The target was a TNase-like domain-containing protein, a relative of staphylococcal nuclease.

Target sequence: MYKYNAKLDRVVDGDTVDALVDLGFDTWKKVRIRMQGMNAPESRTRDLEEKARGIAAKIRLEELLGSGKFVLQSMGVGKYGRCLGILYVDDVNINKTLITEGHATEYYGGKR

Starting binder, an 80-residue minibinder: QLPPELSEEYRRERRRRAKERIRLLISSILPKARAARAGDKDAKPAAEADLRELRDTARREPFLTPDVQEVRRILAEIIQ

Structure prediction before any mutation:
């Protein structure tokens, strides 16, 4: 597993961000990151309460990443070409923070 | 006028407070909307008051407008 400095481009939803990842050697890669081990409420659902909670989760993630910088712990590339990872700000695990605050639930690939 | 560094710090803090306020309002409105659908006659006016505050907060912060307008529309529909 690798750790990278990253600059936030935008929060896509409560569990997905776009970022520029510093690979070293003056090389930066634009990556869509799916946050590992968690699931935010779906923002493209007909369940209006779930959709509203999804937007609230997105806003909270924007707030937690407000500096625009974080450390990505990469778990590899998942299906559909997204990076799976854990986000850290000042050594605080943001994935766990969203779960603890009730903005996300634990999720590891469809297990119950 | 404030120096540019202080002006940008002030704008950043104002935006942070606006985001926090919006998040708290969403969290406040959802239980009230649920209670209103369940028959609590006081909950609907309370949810509507919070929704007005959400709108007013959003008008002060145009940077936040796309997501906030979407959630405002959703919450208005839920309260109905």
């Amino acid at each position: 597993m690798y750790k990278y400095n990253a600059k936030l481009d935008r929060v896509v939803d409560g569990d997905t961000v776009d970022a520029l990842v510093d690979l070293g050697f003056d090389t930066w890669k634009k990556v869509r990151i799916r946050m590992q081990g968690m699931n935010a409420p779906e923002s493209r659902t007909r369940d209006l309460e779930e959709k509203a909670r999804g937007i609230a989760a997105k806003i909270r993630l924007e707030e937690l990443l407000g500096s625009g910088k974080f450390v990505l712990q990469s778990m590899g590339v998942g299906k559909y070409g997204r990076c799976l990872g854990i986000l850290y700000v000042d050594d605080v695990n943001i994935n766990k923070t969203l779960i603890t605050e009730g903005h996300a639930t634990e999720y590891y690939g469809g297990k119950r | 006028q404030l120096p540019p560094e202080l002006s940008e710090e002030y704008r950043r803090e104002r935006r942070r407070r606006a985001k926090e306020r919006i998040r708290l309002l969403i969290s406040s409105i959802l239980p009230k909307a649920r209670a209103a659908r369940a028959g609590d006659k006081d909950a609907k006016p309370a949810a509507e008051a919070d929704l007005r505050e959400l709108r007013d907060t959003a008008r002060r912060e145009p940077f936040l407008t796309p997501d906030v307008q979407e959630v405002r529309r959703i919450l208005a529909e839920i309260i109905q």

The site lay mainly along a helical stretch of the target, from Leu48 to Glu63. There the nonpolar Leu48, Ala52, Ile55, Ala56 and Ile59 sat among the charged Glu49, Lys51, Arg53, Lys58, Arg60, Glu62 and Glu63. The target's loop residues Gly66, Ser67 and His103 completed the surface.

All structures, and every judgment of whether a change strengthened, weakened or maintained binding, came from computation rather than measurement. Each mutant was made from, and compared with, the incumbent, meaning the best binder design up to that point.

## Arg37Thr

Arg37Thr, in the binder's first helix, left the ranking about where it was. The starting design could not be placed reliably on the target, so the arginine had no defined partners, and the threonine made no consistent contact. The starting design remained the incumbent.

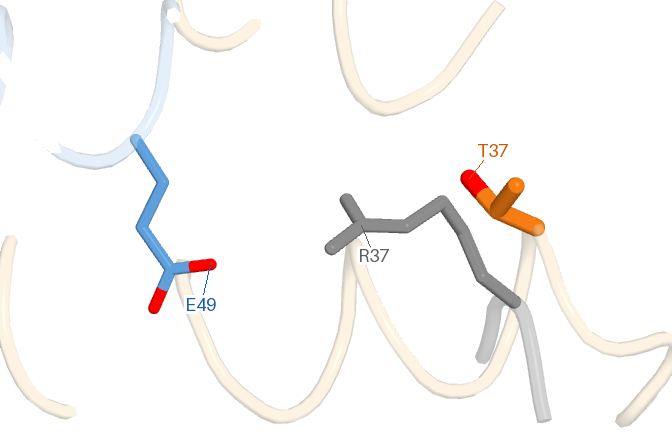
Arg37Thr near target Glu49, with the old side chain in gray, the new one in orange and the target residue in blue. Dashes in these pictures mark polar contacts in a single prediction; only those that persist from model to model count as bonds in the text.

## Lys19Arg

The Lys19Arg mutant, also in helix 1, ranked level with the incumbent and was not kept. The change preserved a long, positively charged side chain. Neither version had a dependable binding arrangement, so their contacts could not be compared.

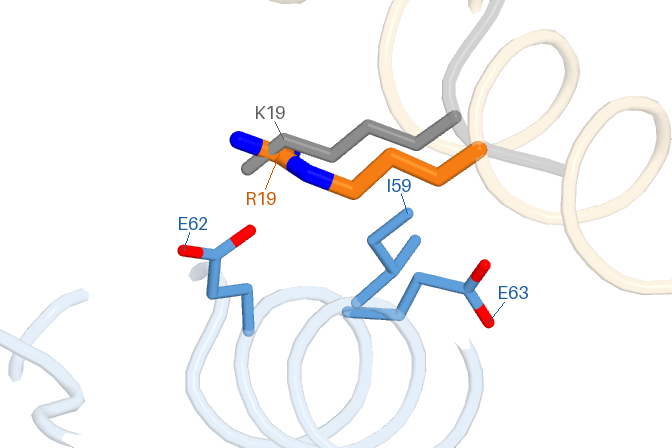
Lys19Arg with target Ile59, Glu62 and Glu63.

## Ser27Leu

With Ser27Leu in helix 1, predicted affinity rose sharply. The binder now took up a defined position, with the leucine lightly touching target Ala56 and His103. A larger nonpolar side chain probably suited the alanine methyl and histidine ring better than a small polar serine, although such light contact only partly explained so large a gain. This mutant became the incumbent.

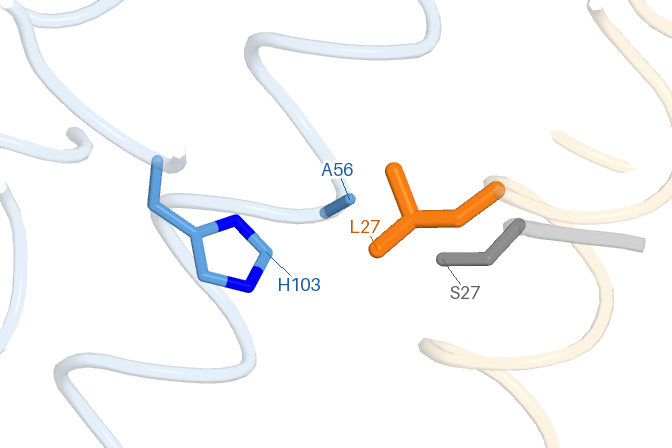
Ser27Leu beside target Ala56 and His103.

## Lys19Leu

The calculation favored Lys19Leu, and the change was carried forward. The lysine had formed a salt bridge with target Glu62 and rested against Glu63, whereas the leucine only grazed target Ile59 and Glu63. An exposed salt bridge often contributes little because water competes for both charges, so a nonpolar group near the target's isoleucine may have been worth more.

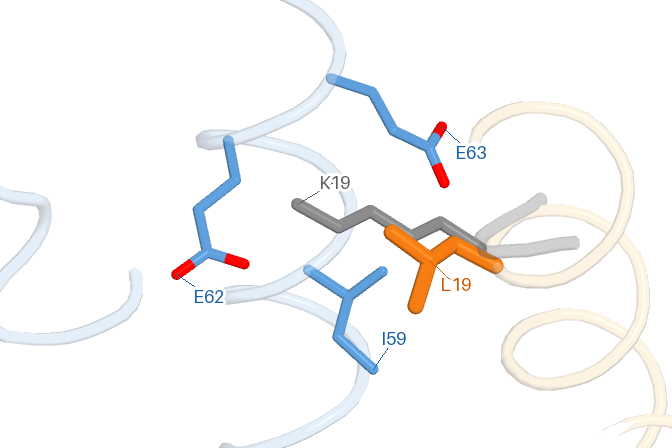
Lys19Leu alongside target Ile59, Glu62 and Glu63.

## Arg34Gln

Arg34Gln, farther along helix 1, made no appreciable difference to predicted affinity. The arginine had formed a salt bridge with target Glu49 while lying close to the like charge of target Arg53. The glutamine lay against Glu49 and hydrogen-bonded to it. Losing an attraction and a repulsion together may have balanced out, and the incumbent stayed.

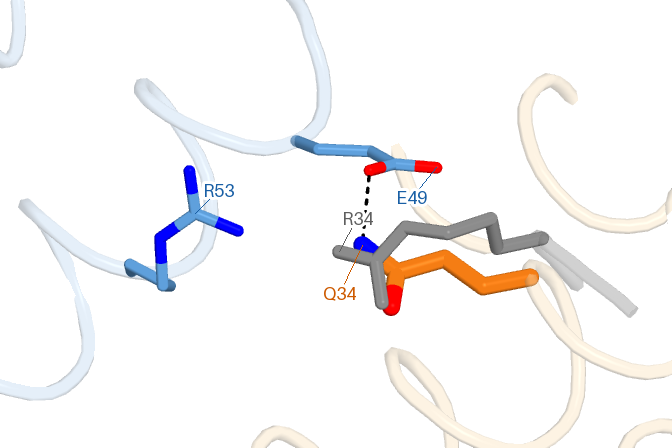
Arg34Gln with target Glu49 and Arg53.

## Arg23Lys

Predicted affinity fell steeply with Arg23Lys in helix 1. The arginine had packed against target Ala56, Arg60 and His103, forming a salt bridge with Glu63 and a hydrogen bond to His103 despite the nearby positive charge of Arg60. With lysine, the binder could no longer be placed reliably. Since the charge was preserved, the loss pointed to arginine's reach and its flat, hydrogen-bonding guanidinium group. Binder Arg23 was retained.

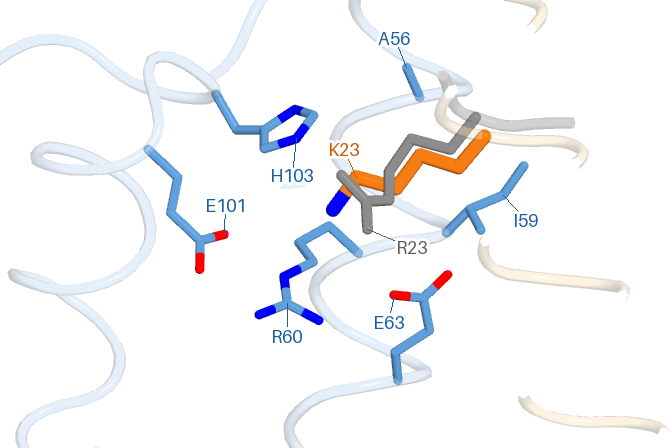
Arg23Lys, laid onto the earlier design's pose, with target Ala56, Ile59, Arg60, Glu63, Glu101 and His103.

## Leu27His

Leu27His ranked lower than the incumbent and was dropped. The leucine had packed against target His103, while the histidine only brushed target Arg53, Ala56 and His103. Binder Leu19 gained packing against target Ile59, but this did not compensate. Both polar residues tried at position 27, serine and histidine, ranked below leucine, suggesting a preference for an aliphatic side chain.

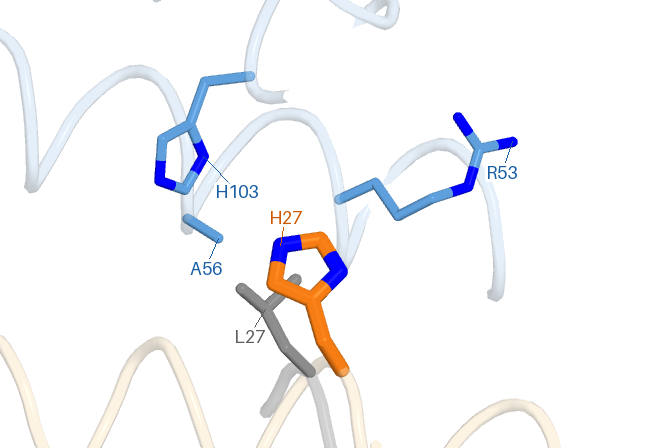
Leu27His near target Arg53, Ala56 and His103.

## Glu8Arg

The charge reversal Glu8Arg, early in helix 1, was essentially neutral in the calculation. Neither side chain made lasting contact with the target, which probably explained why the sign of the charge mattered so little. The incumbent kept its glutamate.

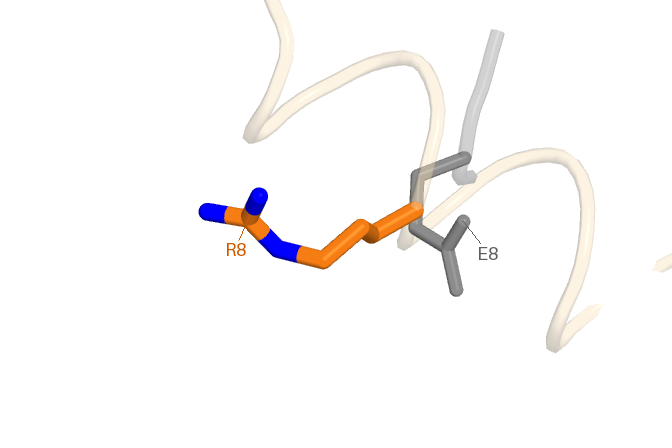
Glu8Arg, with no target residue close enough to be drawn.

## Leu30Ser

Leu30Ser was strongly disfavored by the calculation. This helix 1 leucine had nestled against target Glu49, Ala52 and Arg53, and the serine mutant had no well-defined position on the target. Leucine can cover both an alanine and the hydrocarbon stems of charged neighbors, a job for which serine was probably too short and too polar. The change was discarded.

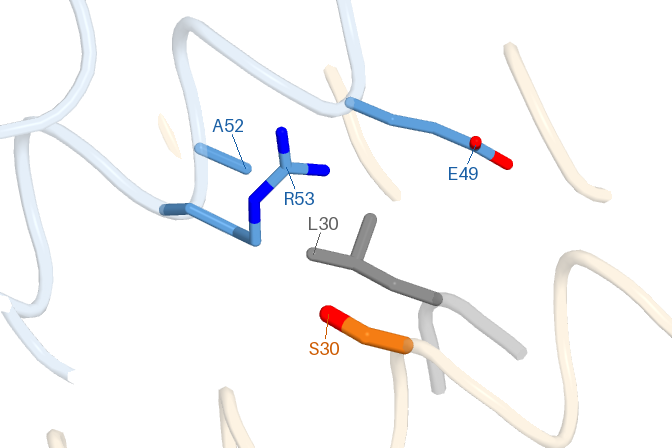
Leu30Ser with target Glu49, Ala52 and Arg53.

## Arg34Lys

Arg34Lys ranked higher and gave a new incumbent. The arginine's salt bridge with target Glu49 and its proximity to target Arg53 both disappeared, as the lysine held no steady contact in this model. Elsewhere, binder Leu19 gained packing against target Ile59. Relief of repulsion could not be the whole explanation, because glutamine had also removed it without benefit. The contacts left the cause unclear.

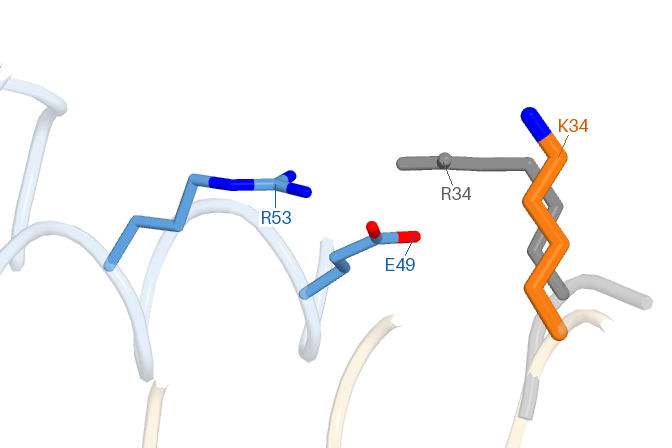
Arg34Lys beside target Glu49 and Arg53.

## Pro62Asn + Glu70Asp + Ile74Ala

Predicted affinity rose with Pro62Asn + Glu70Asp + Ile74Ala, and all three changes were carried forward. Binder position 62, in a loop, had no consistent target contact before or after. In helix 3, Glu70 had packed against target Lys51 and Ile55 and formed a salt bridge with Lys51, while the shorter aspartate only skimmed both. Binder Ile74 had lain against target Leu48 and Lys51, and the alanine kept just the Leu48 contact.

Helix 1 contacts shifted too. Binder Leu19 gained packing against target Glu62, binder Arg23 against target Ile59, and binder Leu27 against target Ala56, while binder Ile26 lost its packing against that alanine. Smaller side chains on helix 3 may have let the binder settle differently, but no single change could be credited.

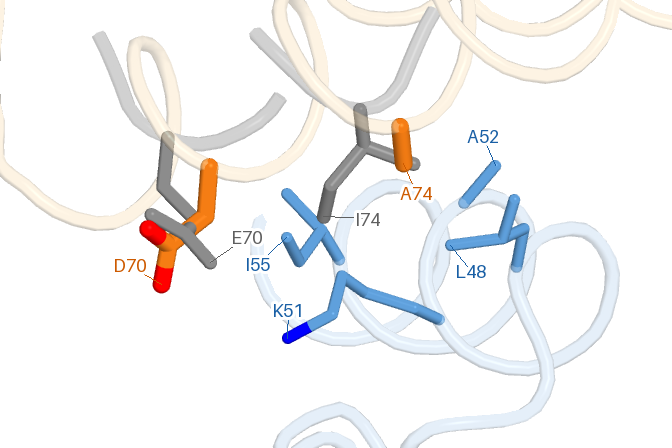
Glu70Asp + Ile74Ala with target Leu48, Lys51, Ala52 and Ile55.

## Ile26Ala

The helix 1 mutant Ile26Ala ranked far worse. The isoleucine had sat against target Ala52, whereas the alanine made no persistent contact. More distant packing was also lost, between binder Arg12 and target Gly66 and Ser67, and between binder Leu19 and target Glu62. The isoleucine's bulk seemed to help seat a long stretch of the helix, and it stayed in the incumbent.

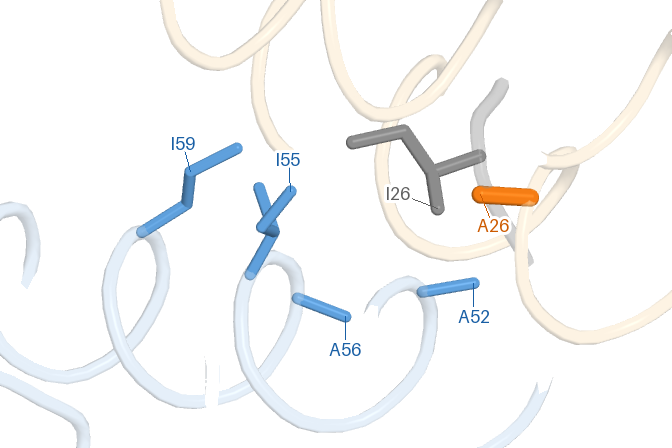
Ile26Ala near target Ala52, Ile55, Ala56 and Ile59.

## Leu30His

With Leu30His, predicted affinity fell, so the leucine was kept. It had packed against target Glu49 and Ala52, while the histidine lay against Glu49 and Arg53. Binder Ile26 also lost its hold on target Ala52, although binder Ile78 gained contact with target Glu49. Taken with the serine result, this suggested that position 30 served best as a nonpolar cover for the target's Ala52.

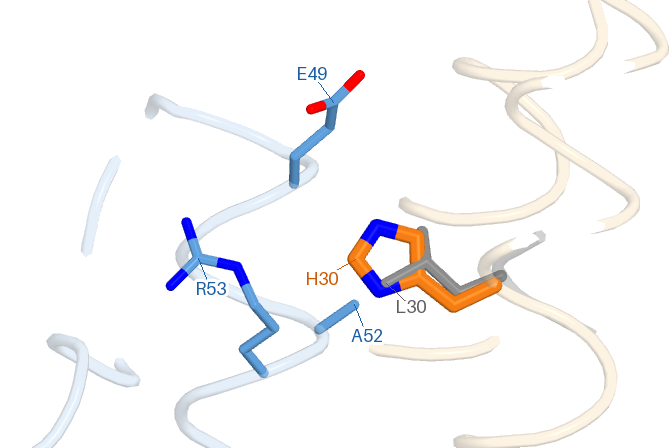
Leu30His alongside target Glu49, Ala52 and Arg53.

## Val71Tyr

The calculation disfavored Val71Tyr in helix 3. The tyrosine kept the valine's contacts with target Ala52 and Ile55 and also reached Lys51. Binder Arg15 gained a salt bridge with target Glu62, and binder Ile22 and Ile26 gained packing against target Ile59 and Ile55, respectively. However, binder Arg23, Leu30 and Lys34 lost their respective packing against target His103, Ala52 and Glu49. The large ring may have shifted helix 1 away from more valuable contacts, and the change was not adopted.

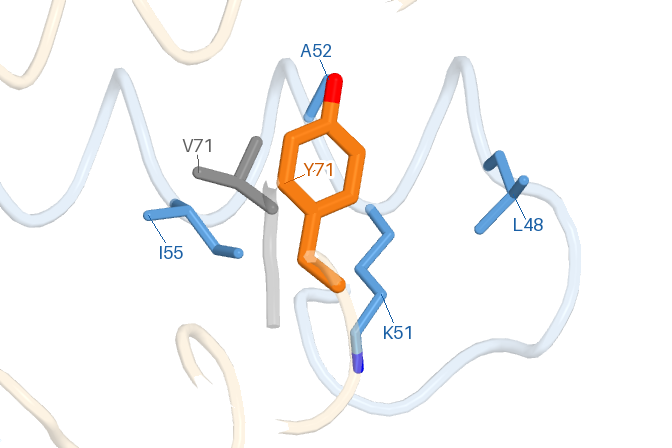
Val71Tyr with target Leu48, Lys51, Ala52 and Ile55.

## Glu20Ser

Glu20Ser, in helix 1, ranked on a par with the incumbent and did not replace it. Both side chains made only glancing contact with target Glu63, and removing a negative charge beside that glutamate brought no evident benefit. Binder Arg12 lost its packing against target Ser67 with no clear net cost.

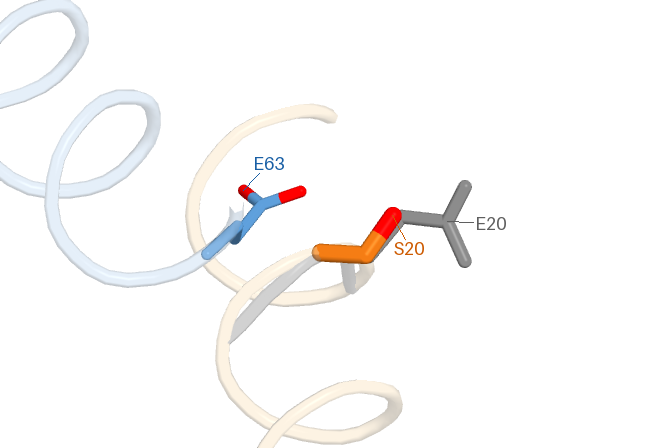
Glu20Ser beside target Glu63.

## Arg15Thr

Predicted affinity held roughly steady with Arg15Thr, leaving the incumbent in place. This helix 1 arginine had only just reached target Glu62, and the threonine made no regular contact. Binder Arg12 also lost its packing against target Gly66. Position 15 appeared to be peripheral to the interface.

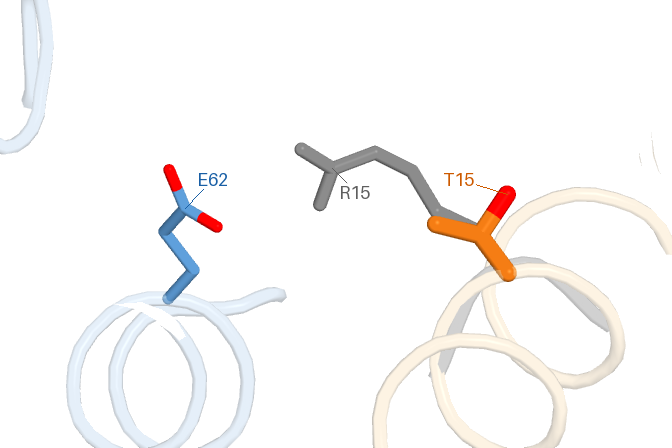
Arg15Thr near target Glu62.

## Best design and target preferences

The best design overall carried Lys19Leu + Ser27Leu + Arg34Lys + Pro62Asn + Glu70Asp + Ile74Ala. It ranked far better than the starting design, and its interface was predicted with confidence.

Final sequence: QLPPELSEEYRRERRRRALERIRLLILSILPKAKAARAGDKDAKPAAEADLRELRDTARRENFLTPDVQDVRRALAEIIQ

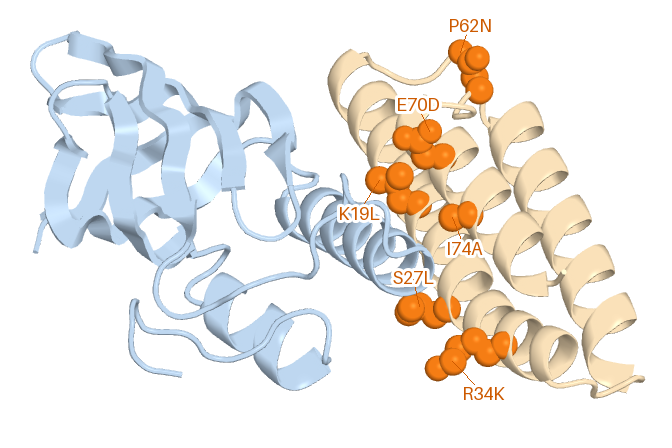
The whole final complex, with the target in pale blue, the binder in pale orange and the side chains that differ from the start as orange spheres.

The predictions favored a nonpolar ridge on binder helix 1, laid along the target helix. Binder Ile26 and Leu30 covered target Ala52, binder Leu27 met target Ala56, and binder Leu19 lay against target Ile59, Glu62 and Glu63. Large aliphatic side chains ranked best at all four positions. Within that ridge, position 23 called for arginine, which spanned target Ala56, Ile59, Arg60 and His103 and formed a salt bridge with Glu63.

On helix 3, the predictions leaned toward compact side chains. Valine at 71 outranked tyrosine against target Ala52 and Ile55, and alanine at 74, tested only in combination, joined binder Glu77 and Ile78 around target Leu48. At the edges, binder Arg12 rested on target Gly66 and Ser67, and binder Asp67 paired with target Lys58, though neither binder position was varied. Lysine was preferred at 34 and formed a salt bridge with target Glu49 in the final model. The changes tried at binder positions 8, 15, 20 and 37 mattered little.

By these predictions, the choices to avoid were a small side chain at binder position 26, polar ones at 27 or 30, lysine in place of arginine at 23, and a bulky aromatic ring at 71.